# Changing an antibody Fv against PilT

The target is the twitching motility protein PilT from Leptospira: MKVLVDTSVWIDHLRTPDLELIELLKQGLVLQHPFVIGELSLGRIQNKSDFLNNLRQLPESKIATHKEVFQFAEIRSLASSGIGWIDAHLLASCVISRSSLFTKDKSLRRTAESLSLHVQTKS

The starting Fv, with heavy (HC) and light (LC) chains each numbered sequentially: VH: QVQLVQSGAEVKKPGSSVKVSCKASGGTFSDSQISWVRQAPGQGLEYLGYISVLRGTTNYNEKFKGRVTITADKSTSTAYMELSSLRSEDTAVYYCARSEIIDFGILGALDVWGQGTMVTVSS VL: DVVMTQSPLSLPVTLGQPASISCRSSQSLEDDYGENYLNWFQQRPGQSPRRLIYKASNRYSGVPDRFSGSGSGTDFTLKISRVEAEDVGVYYCMQDLEDPPTFGQGTKLEIK

A model of the two together, with the target as the first chain:
């Protein structure tokens, strides 16, 4: 199953290499999302140009429209979950792409688990 | 146990070009970012640019952009730096240095240095 | 470019005494995630530079524990707790957060 990786996982990997992420990358299972690339592009990251170019080479997740995300958030009652708009986009993309979400953000992970979208990690 | 061995000293005339080689041994060349740094006599260190061997991408200090070209040959594990339109102020020792890279990250910055190549530019 | 300023530029020290070298940057070297991209190098007379410290405070393997780095943001310090004869040389700080990487002017450590 393909895995969409959020900003929190990429950031932690830059600090301390994430072995699970490395394994998923070797298997060709990692999807990128333009909104995750957008968030990272606004930050101060070492070797940012090369890092972002490498992210763009990964397969792209399907992208939900704003209307689809609004409907998804309402139907799934996401307003009280403590997640942001970008997080809602990532979850919607996982549904459309039939992929799992890999995140280290507690609120987003909890929401992804409740939707049966969180990646099963072997730890 | 990674070692970098550079080509020998060169004497050049103003307006000419120099190409310095940097051969890597004792490690994986493709997992390297090779940087070039120079040191004029009695002066400090000045960064020229780098190549990511895996991706083939380059990044140059703007001061030298247009005059410096950095390349790598994976089959010989050798990086090259070519500086064109030489001036007397380009007289310096030119070092190559390696940074170890991983998927989406850098483990060590300039952690191995070559022995240096003296380039003298005189009429 | 990020300007790196070292002080002092010349540092005579008595053997066995501590030494301290300051490095200041013209802008913060802290990324959005709390890491500081400040490196220290040692260049002994007639030799290539060698690595000492990365990310402000982390010693590379093989570097004696008398070397320590500290600081964040724009202000960083390299300390040698007890100077030995082999410590003679020029010490450089380098930032590698913003392109291009830039070095300080160097601090020449000499034995009195």
């Amino acid at each position: 199953m393909k895995v969409l990786v959020d900003t929190s996982v990429w950031i932690d990997h830059l600090r301390t290499p994430d072995l699970e992420l490395i394994e998923l990358l070797k298997q060709g299972l990692v999807l990128q999302h333009p909104f995750v690339i957008g968030e990272l592009s606004l930050g101060r990251i070492q070797n940012k140009s090369d890092f972002l170019n490498n992210l763009r080479q990964l397969p792209e997740s399907k992208i939900a429209t704003h209307k689809e995300v609004f409907q998804f958030a309402e139907i799934r009652s996401l307003a009280s979950s403590g997640i942001g708009w970008i997080d809602a986009h990532l979850l919607a993309s996982c549904v459309i792409s039939r992929s799992s979400l890999f995140t280290k953000d507690k609120s987003l992970r909890r929401t992804a688990e409740s939707l049966s979208l969180h990646v099963q990690t072997k730890s | 146990q990674v070692q970098l061995v550079q080509s020998g000293a060169e004497v050049k005339k103003p307006g000419s070009s120099v190409k310095v080689s940097c051969k890597a041994s004792g490690g994986t060349f493709s997992d390297s970012q090779i940087s070039w740094v120079r040191q004029a006599p009695g002066q400090g260190l000045e960064y020229l640019g780098y190549i990511s061997v895996l991706r083939g991408t380059t990044n140059y200090n703007e001061k030298f952009k247009g005059r410096v070209t950095i390349t790598a040959d994976k089959s010989t594990s050798t990086a090259y730096m070519e500086l064109s339109s030489l001036r007397s102020e380009d007289t310096a020792v030119y070092y190559c240095a390696r940074s170890e890279i991983i998927d989406f990250g850098i483990l060590g910055a300039l952690d191995v240095w070559g022995q240096g190549t003296m380039v003298t530019v005189s009429s | 470019d990020v300007v790196m300023t070292q002080s002092p530029l010349s540092l005579p020290v008595t053997l066995g005494q501590p030494a301290s070298i300051s490095c200041r940057s013209s802008q913060s070297l802290e990324d959005d995630y709390g890491e500081n991209y400040l490196n220290w190098f040692q260049q002994r007379p007639g030799q290539s530079p060698r690595r000492l410290i990365y990310k402000a405070s982390n010693r590379y393997s093989g570097v004696p524990d008398r070397f320590s780095g500290s600081g964040s943001g724009t202000d960083f310090t390299l300390k040698i707790s007890r100077v030995e004869a082999e410590d003679v040389g020029v010490y450089y700080c380098m930032q590698d957060l913003e392109d291009p990487p830039t070095f300080g002017q160097g601090t020449k450590l000499e034995i009195k």

All structures and binding effects here are computed predictions rather than measurements.

## LC S28R, E35A and Y37W

LC S28 makes a backbone hydrogen bond to target R44, while LC E35 and Y37 rest against target R15 and Q46. What happens with arginine, alanine and tryptophan in their places?

The result is a predicted loss. The mutant has no reliable pose, so contacts cannot explain it.

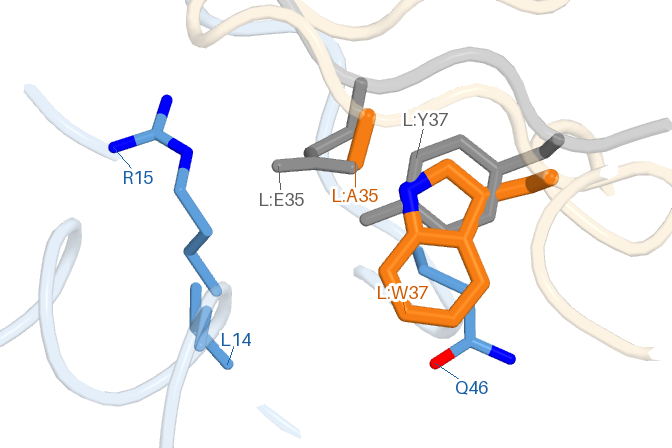
LC Y37W and E35A near target L14, R15 and Q46, with old side chains gray, new ones orange and target residues blue. Throughout, dashed lines are the polar contacts of just the one model drawn; only those that persist from model to model count as bonds in the text.

## HC L107V and LC D32E

HC L107 touches target P17, and LC D32 meets target G43 and hydrogen-bonds to the R44 backbone. Does shortening the first and lengthening the second matter?

It brings a predicted loss and an uncertain pose. Both changes conserve chemistry, so reach may be the issue.

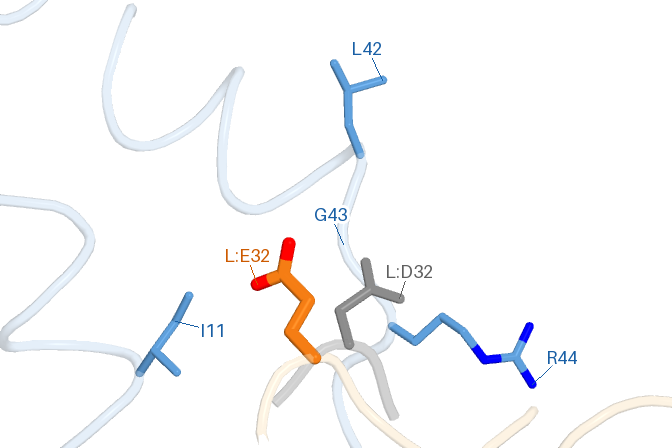
LC D32E beside target I11, L42, G43 and R44.

## HC I106Q with LC D31W and L97D

HC I106 grazes target Q46 and N47. LC D31 brushes target R44, which LC L97 contacts more fully. How do glutamine, tryptophan and aspartate fare here?

They give a predicted loss, with no dependable structure to show why. The starting design remains the running best.

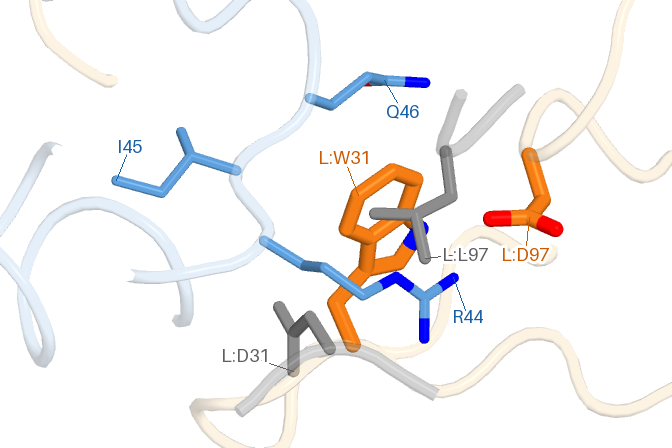
LC D31W and L97D with target R44, I45 and Q46.

## HC D103F and LC E35M

HC D103, in CDR-H3, makes a backbone hydrogen bond to target H13, and LC E35 lies against target R15. What if both acids become hydrophobic?

A predicted gain makes this the running best. HC F103 keeps the bond and reaches target I22, L25 and K26, while LC M35 stays against R15. The ring plausibly covers a greasy helical surface that suits aspartate poorly, though neither change is tested alone.

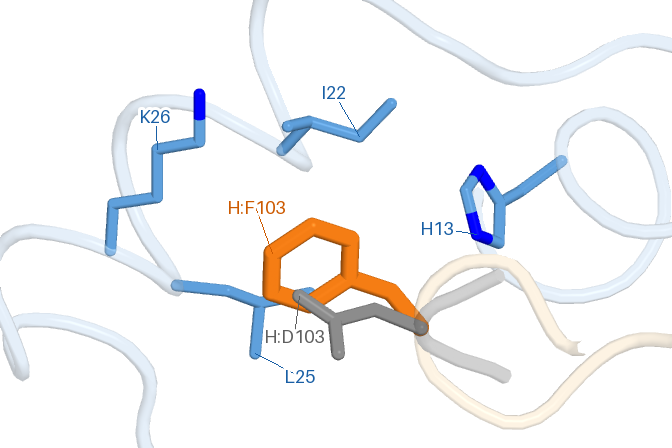
HC D103F among target H13, I22, L25 and K26.

## HC D31Y and G105L

HC D31 has no lasting target contact, and HC G105 only skims target L14. What do larger side chains bring?

They bring a predicted gain, and both carry forward. HC L105 settles against target H13 and P17, as HC I102 and L107 give up P17. HC Y31 still has no steady partner. Leucine probably fills space that glycine leaves empty, but tyrosine could contribute indirectly.

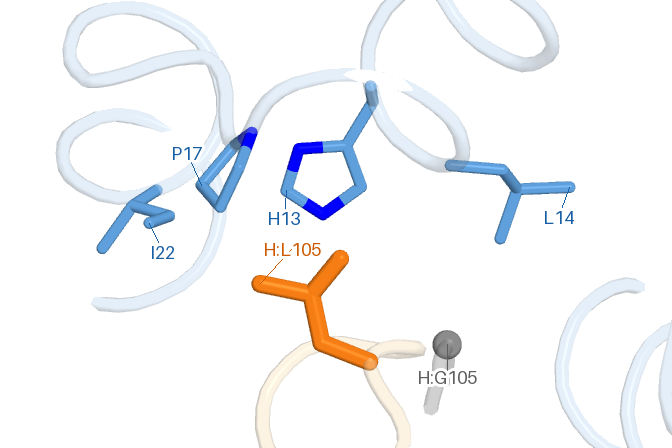
HC G105L near target H13, L14, P17 and I22.

## HC Y50F and F104L with LC Y37F

HC Y50 hydrogen-bonds to the backbone of target D50, and LC Y37 touches target Q46. HC F104 nestles among target W10, L25, F51, N54, L55 and L58. What follows from removing two hydroxyls and trading that ring for leucine?

The predicted loss is large, and the pose is unresolved. A missing hydrogen bond or an underfilled hydrophobic pocket could be responsible.

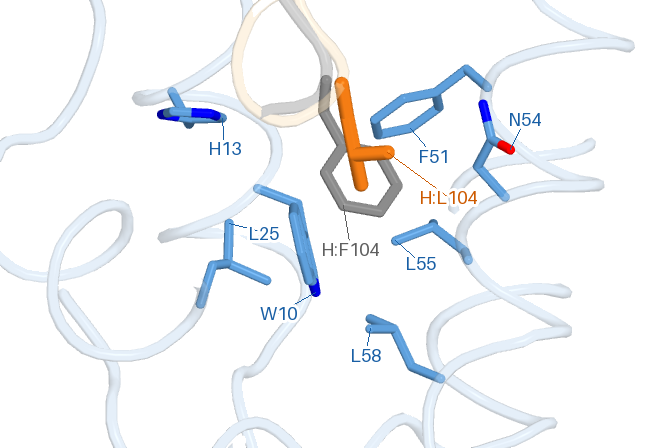
HC F104L among target W10, H13, L25, F51, N54, L55 and L58.

## HC T28S and I106F

HC T28 makes no steady contact, while HC I106 now lies against target Q46 and N47. Do serine and phenylalanine shift the balance?

Predicted binding is essentially unchanged, so neither is kept. HC F106 touches the same residues as isoleucine, suggesting that this loop accepts either shape.

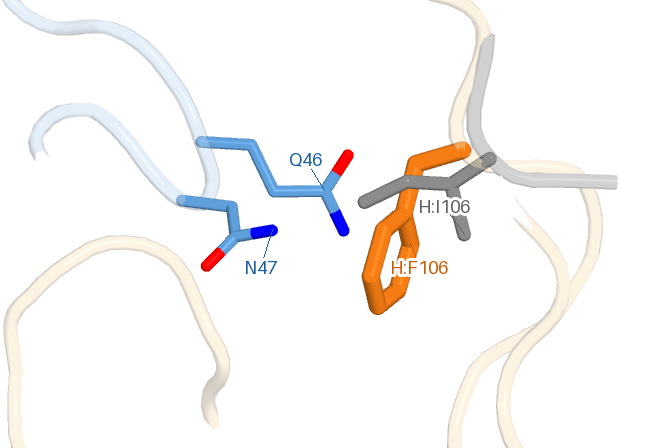
HC I106F beside target Q46 and N47.

## HC F104Y and LC S28Y

HC F104 occupies the pocket around target W10, and LC S28 has its backbone bond to target R44. How does tyrosine serve at each?

This mutant shows a predicted loss. LC Y28 keeps the bond, but HC Y104 loses target L25 and L58. A hydroxyl may sit poorly in this largely nonpolar pocket, although the LC change could share the blame.

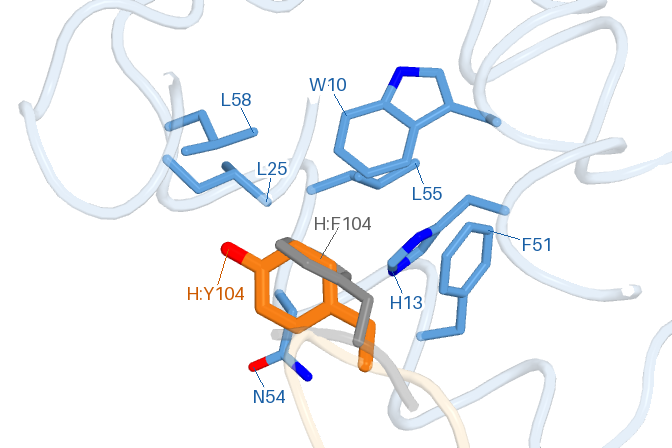
HC F104Y with target W10, H13, L25, F51, N54, L55 and L58.

## HC R55L and F104G with LC Y33F

HC R55 hydrogen-bonds to target N54 and touches Q57, and HC F104 fills its pocket. LC Y33 contacts target I11 and R15. Where do leucine, glycine and phenylalanine lead?

They lead to a predicted loss. HC G104 makes a backbone bond to target N47 but vacates the pocket. HC L55 touches target N53, N54 and Q57 without the hydrogen bond, and LC F33 exchanges target R15 for I45. The new contacts apparently cannot replace the old.

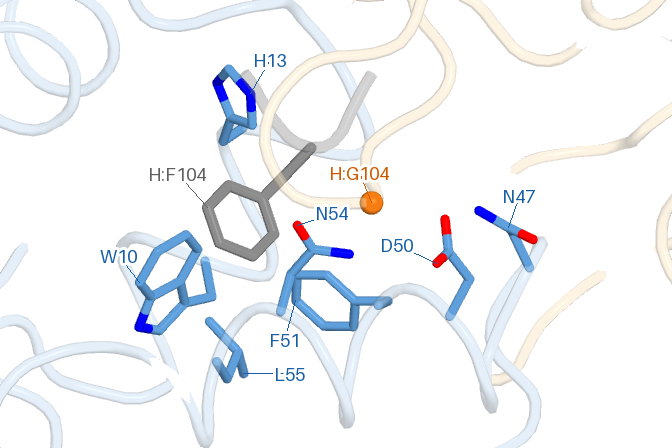
HC F104G near target W10, H13, N47, D50, F51, N54 and L55.

## LC S28T and D31K

LC S28 bonds to target R44, and LC D31 lightly touches it. What do a branched side chain and a reversed charge do?

A large predicted loss follows, without a trustworthy pose. Repulsion between lysine and target R44 is a reasonable guess.

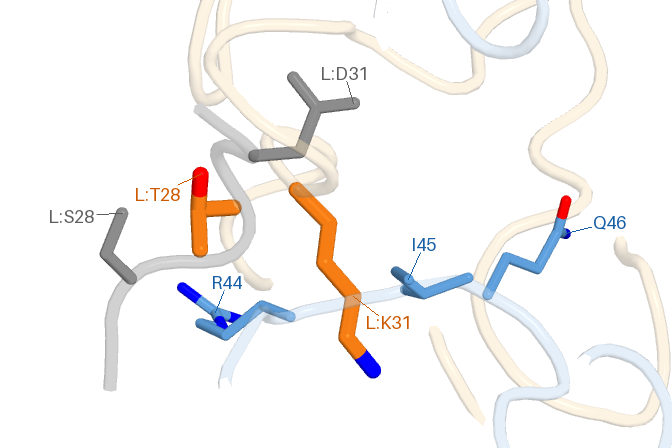
LC D31K and S28T beside target R44, I45 and Q46.

## HC S52Y and I106F with LC L38V

HC S52, in CDR-H2, hydrogen-bonds to target D50, and HC I106 meets target Q46 and N47. LC L38 has no regular target contact. How do two rings and a valine compare?

Together they yield a predicted gain and become the running best. HC Y52 lies against target D50 and N54 and hydrogen-bonds to N54. HC F106 keeps isoleucine's partners, and LC V38 gains none. Since HC I106F appears earlier in a neutral mutant, tyrosine's mix of surface and polarity is the likeliest explanation, though it is not isolated.

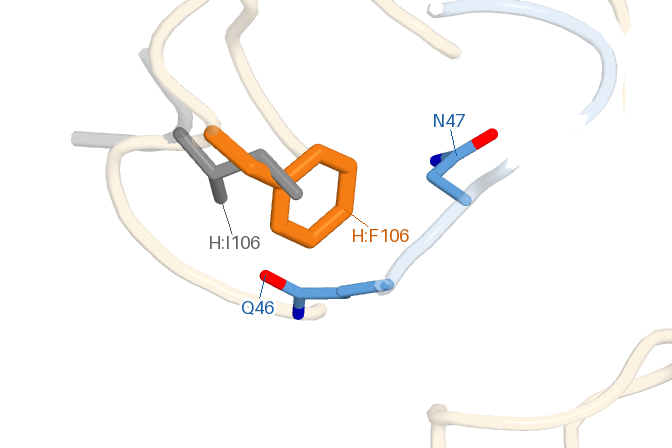
HC I106F with target Q46 and N47.

## HC T57K with LC Y33W and K55T

HC T57 grazes target D50, and LC K55 skims target L14 and Q46. LC Y33 touches target I11 and makes a backbone bond to R15. What comes of adding one lysine, removing another and enlarging the ring?

The prediction is a large loss, with no settled pose. Tryptophan might crowd its site, but the cause remains open.

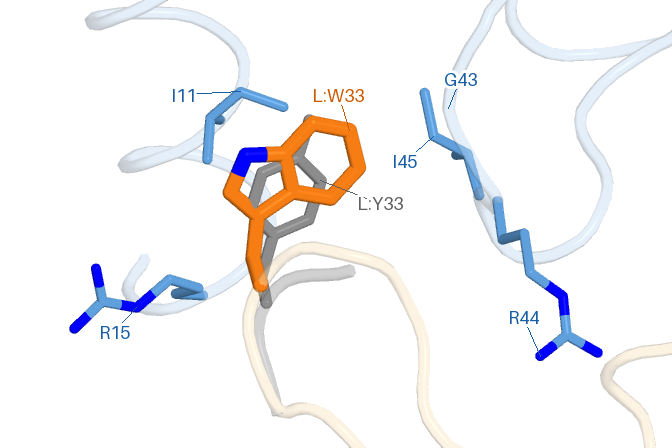
LC Y33W near target I11, R15, G43, R44 and I45.

## HC L105P and F106I

HC L105 covers target H13 and P17, and HC F106 meets target Q46 and N47. How does CDR-H3 respond to proline and a restored isoleucine?

It suffers a large predicted loss, and the Fv cannot be placed reliably. Earlier running bests carry that isoleucine, so suspicion falls on proline, which restricts the backbone and may reshape the loop.

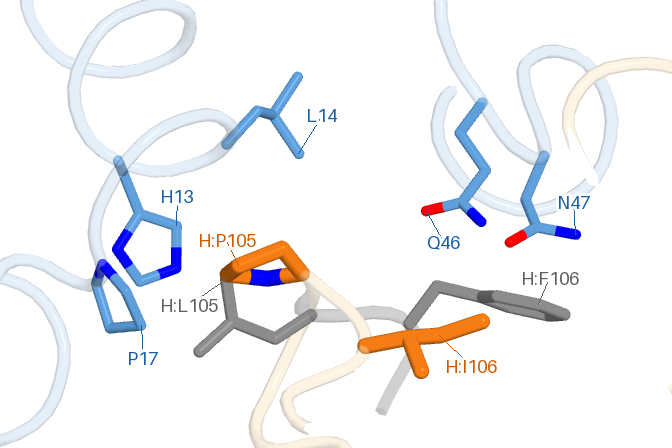
HC L105P and F106I with target H13, L14, P17, Q46 and N47.

## HC L105F and LC S28I

HC L105 sits against target H13 and P17, and LC S28 bonds to target R44. What does extra hydrophobic bulk do at both?

It produces a predicted loss. HC F105 adds target T16 and LC I28 keeps its bond, while LC D32 loses its packing against target R44. These contacts do not clearly explain the outcome.

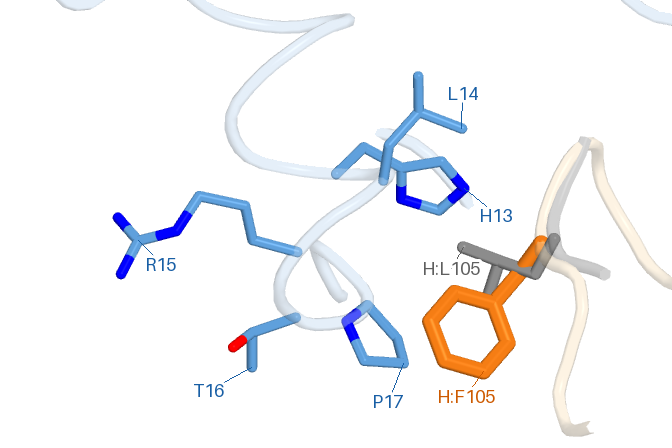
HC L105F beside target H13, L14, R15, T16 and P17.

## HC F104W with LC L97F and E98Q

HC F104 holds the pocket, LC L97 leans on target R44, and LC E98 forms a salt bridge with that arginine. What if the first two grow and the third turns neutral?

The mutant takes a large predicted loss. HC W104 retains the pocket contacts and LC F97 adds target Q46, but LC Q98 hardly reaches R44. HC Q33 also loses its hydrogen bonds to target N47 and D50. The broken salt bridge is a plausible cause, as is displacement by the larger rings.

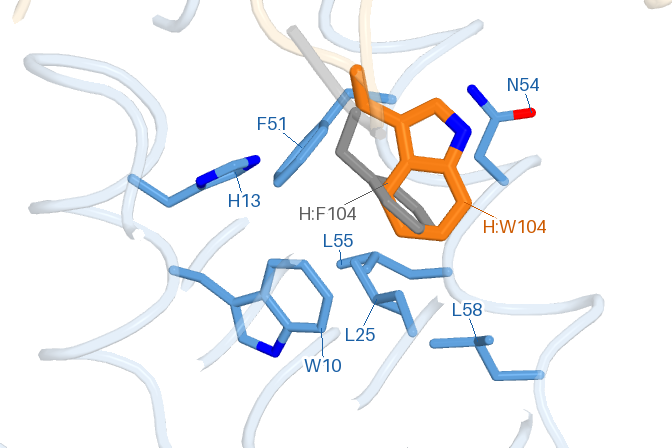
HC F104W among target W10, H13, L25, F51, N54, L55 and L58.

## HC Y52S, F103D and F106I

HC Y52 contacts target D50 and N54, HC F103 covers target I22, L25 and K26, and HC F106 meets target Q46 and N47. What happens when all three revert to their starting residues?

A large predicted loss results, leaving no credible pose. This supports the inference that these rings matter as a group, without separating their shares.

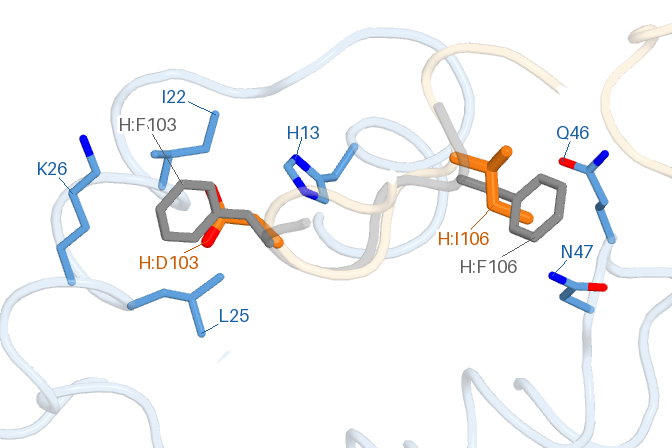
HC F103D and F106I with target H13, I22, L25, K26, Q46 and N47.

## What PilT wants from a binder

The overall best carries HC D31Y, S52Y, D103F, G105L and I106F with LC E35M and L38V. It shows a large predicted gain over the start, with moderate confidence in the modelled interface.

Its sequence is: VH: QVQLVQSGAEVKKPGSSVKVSCKASGGTFSYSQISWVRQAPGQGLEYLGYIYVLRGTTNYNEKFKGRVTITADKSTSTAYMELSSLRSEDTAVYYCARSEIIFFLFLGALDVWGQGTMVTVSS VL: DVVMTQSPLSLPVTLGQPASISCRSSQSLEDDYGMNYVNWFQQRPGQSPRRLIYKASNRYSGVPDRFSGSGSGTDFTLKISRVEAEDVGVYYCMQDLEDPPTFGQGTKLEIK

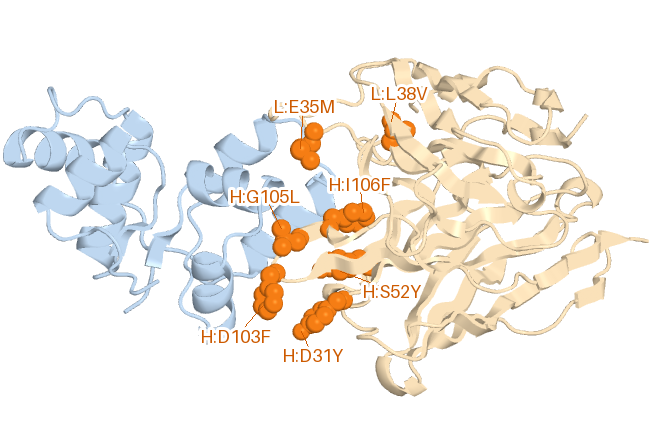
The final complex, with the target pale blue, the binder pale orange and side chains that differ from the start as orange spheres.

The predictions favor a hydrophobic CDR-H3. HC F104 fills the pocket around target W10, F51 and L55, HC F103 covers the helix bearing target I22 and L25, and HC L105 meets target H13 and P17. HC position 106 appears to accept isoleucine or phenylalanine.

Around that core they favor polar partners: HC Q33, Y50, Y52 and R55 for target N47, D50 and N54, and an acidic LC surface, including D31, D32 and E98, around target R44.

Because changes always come in groups, the cautions are inferences. The predictions argue against resizing HC F104 or giving it a hydroxyl, placing proline or phenylalanine at HC 105, replacing LC S28, Y33 or Y37, and removing negative charge near target R44.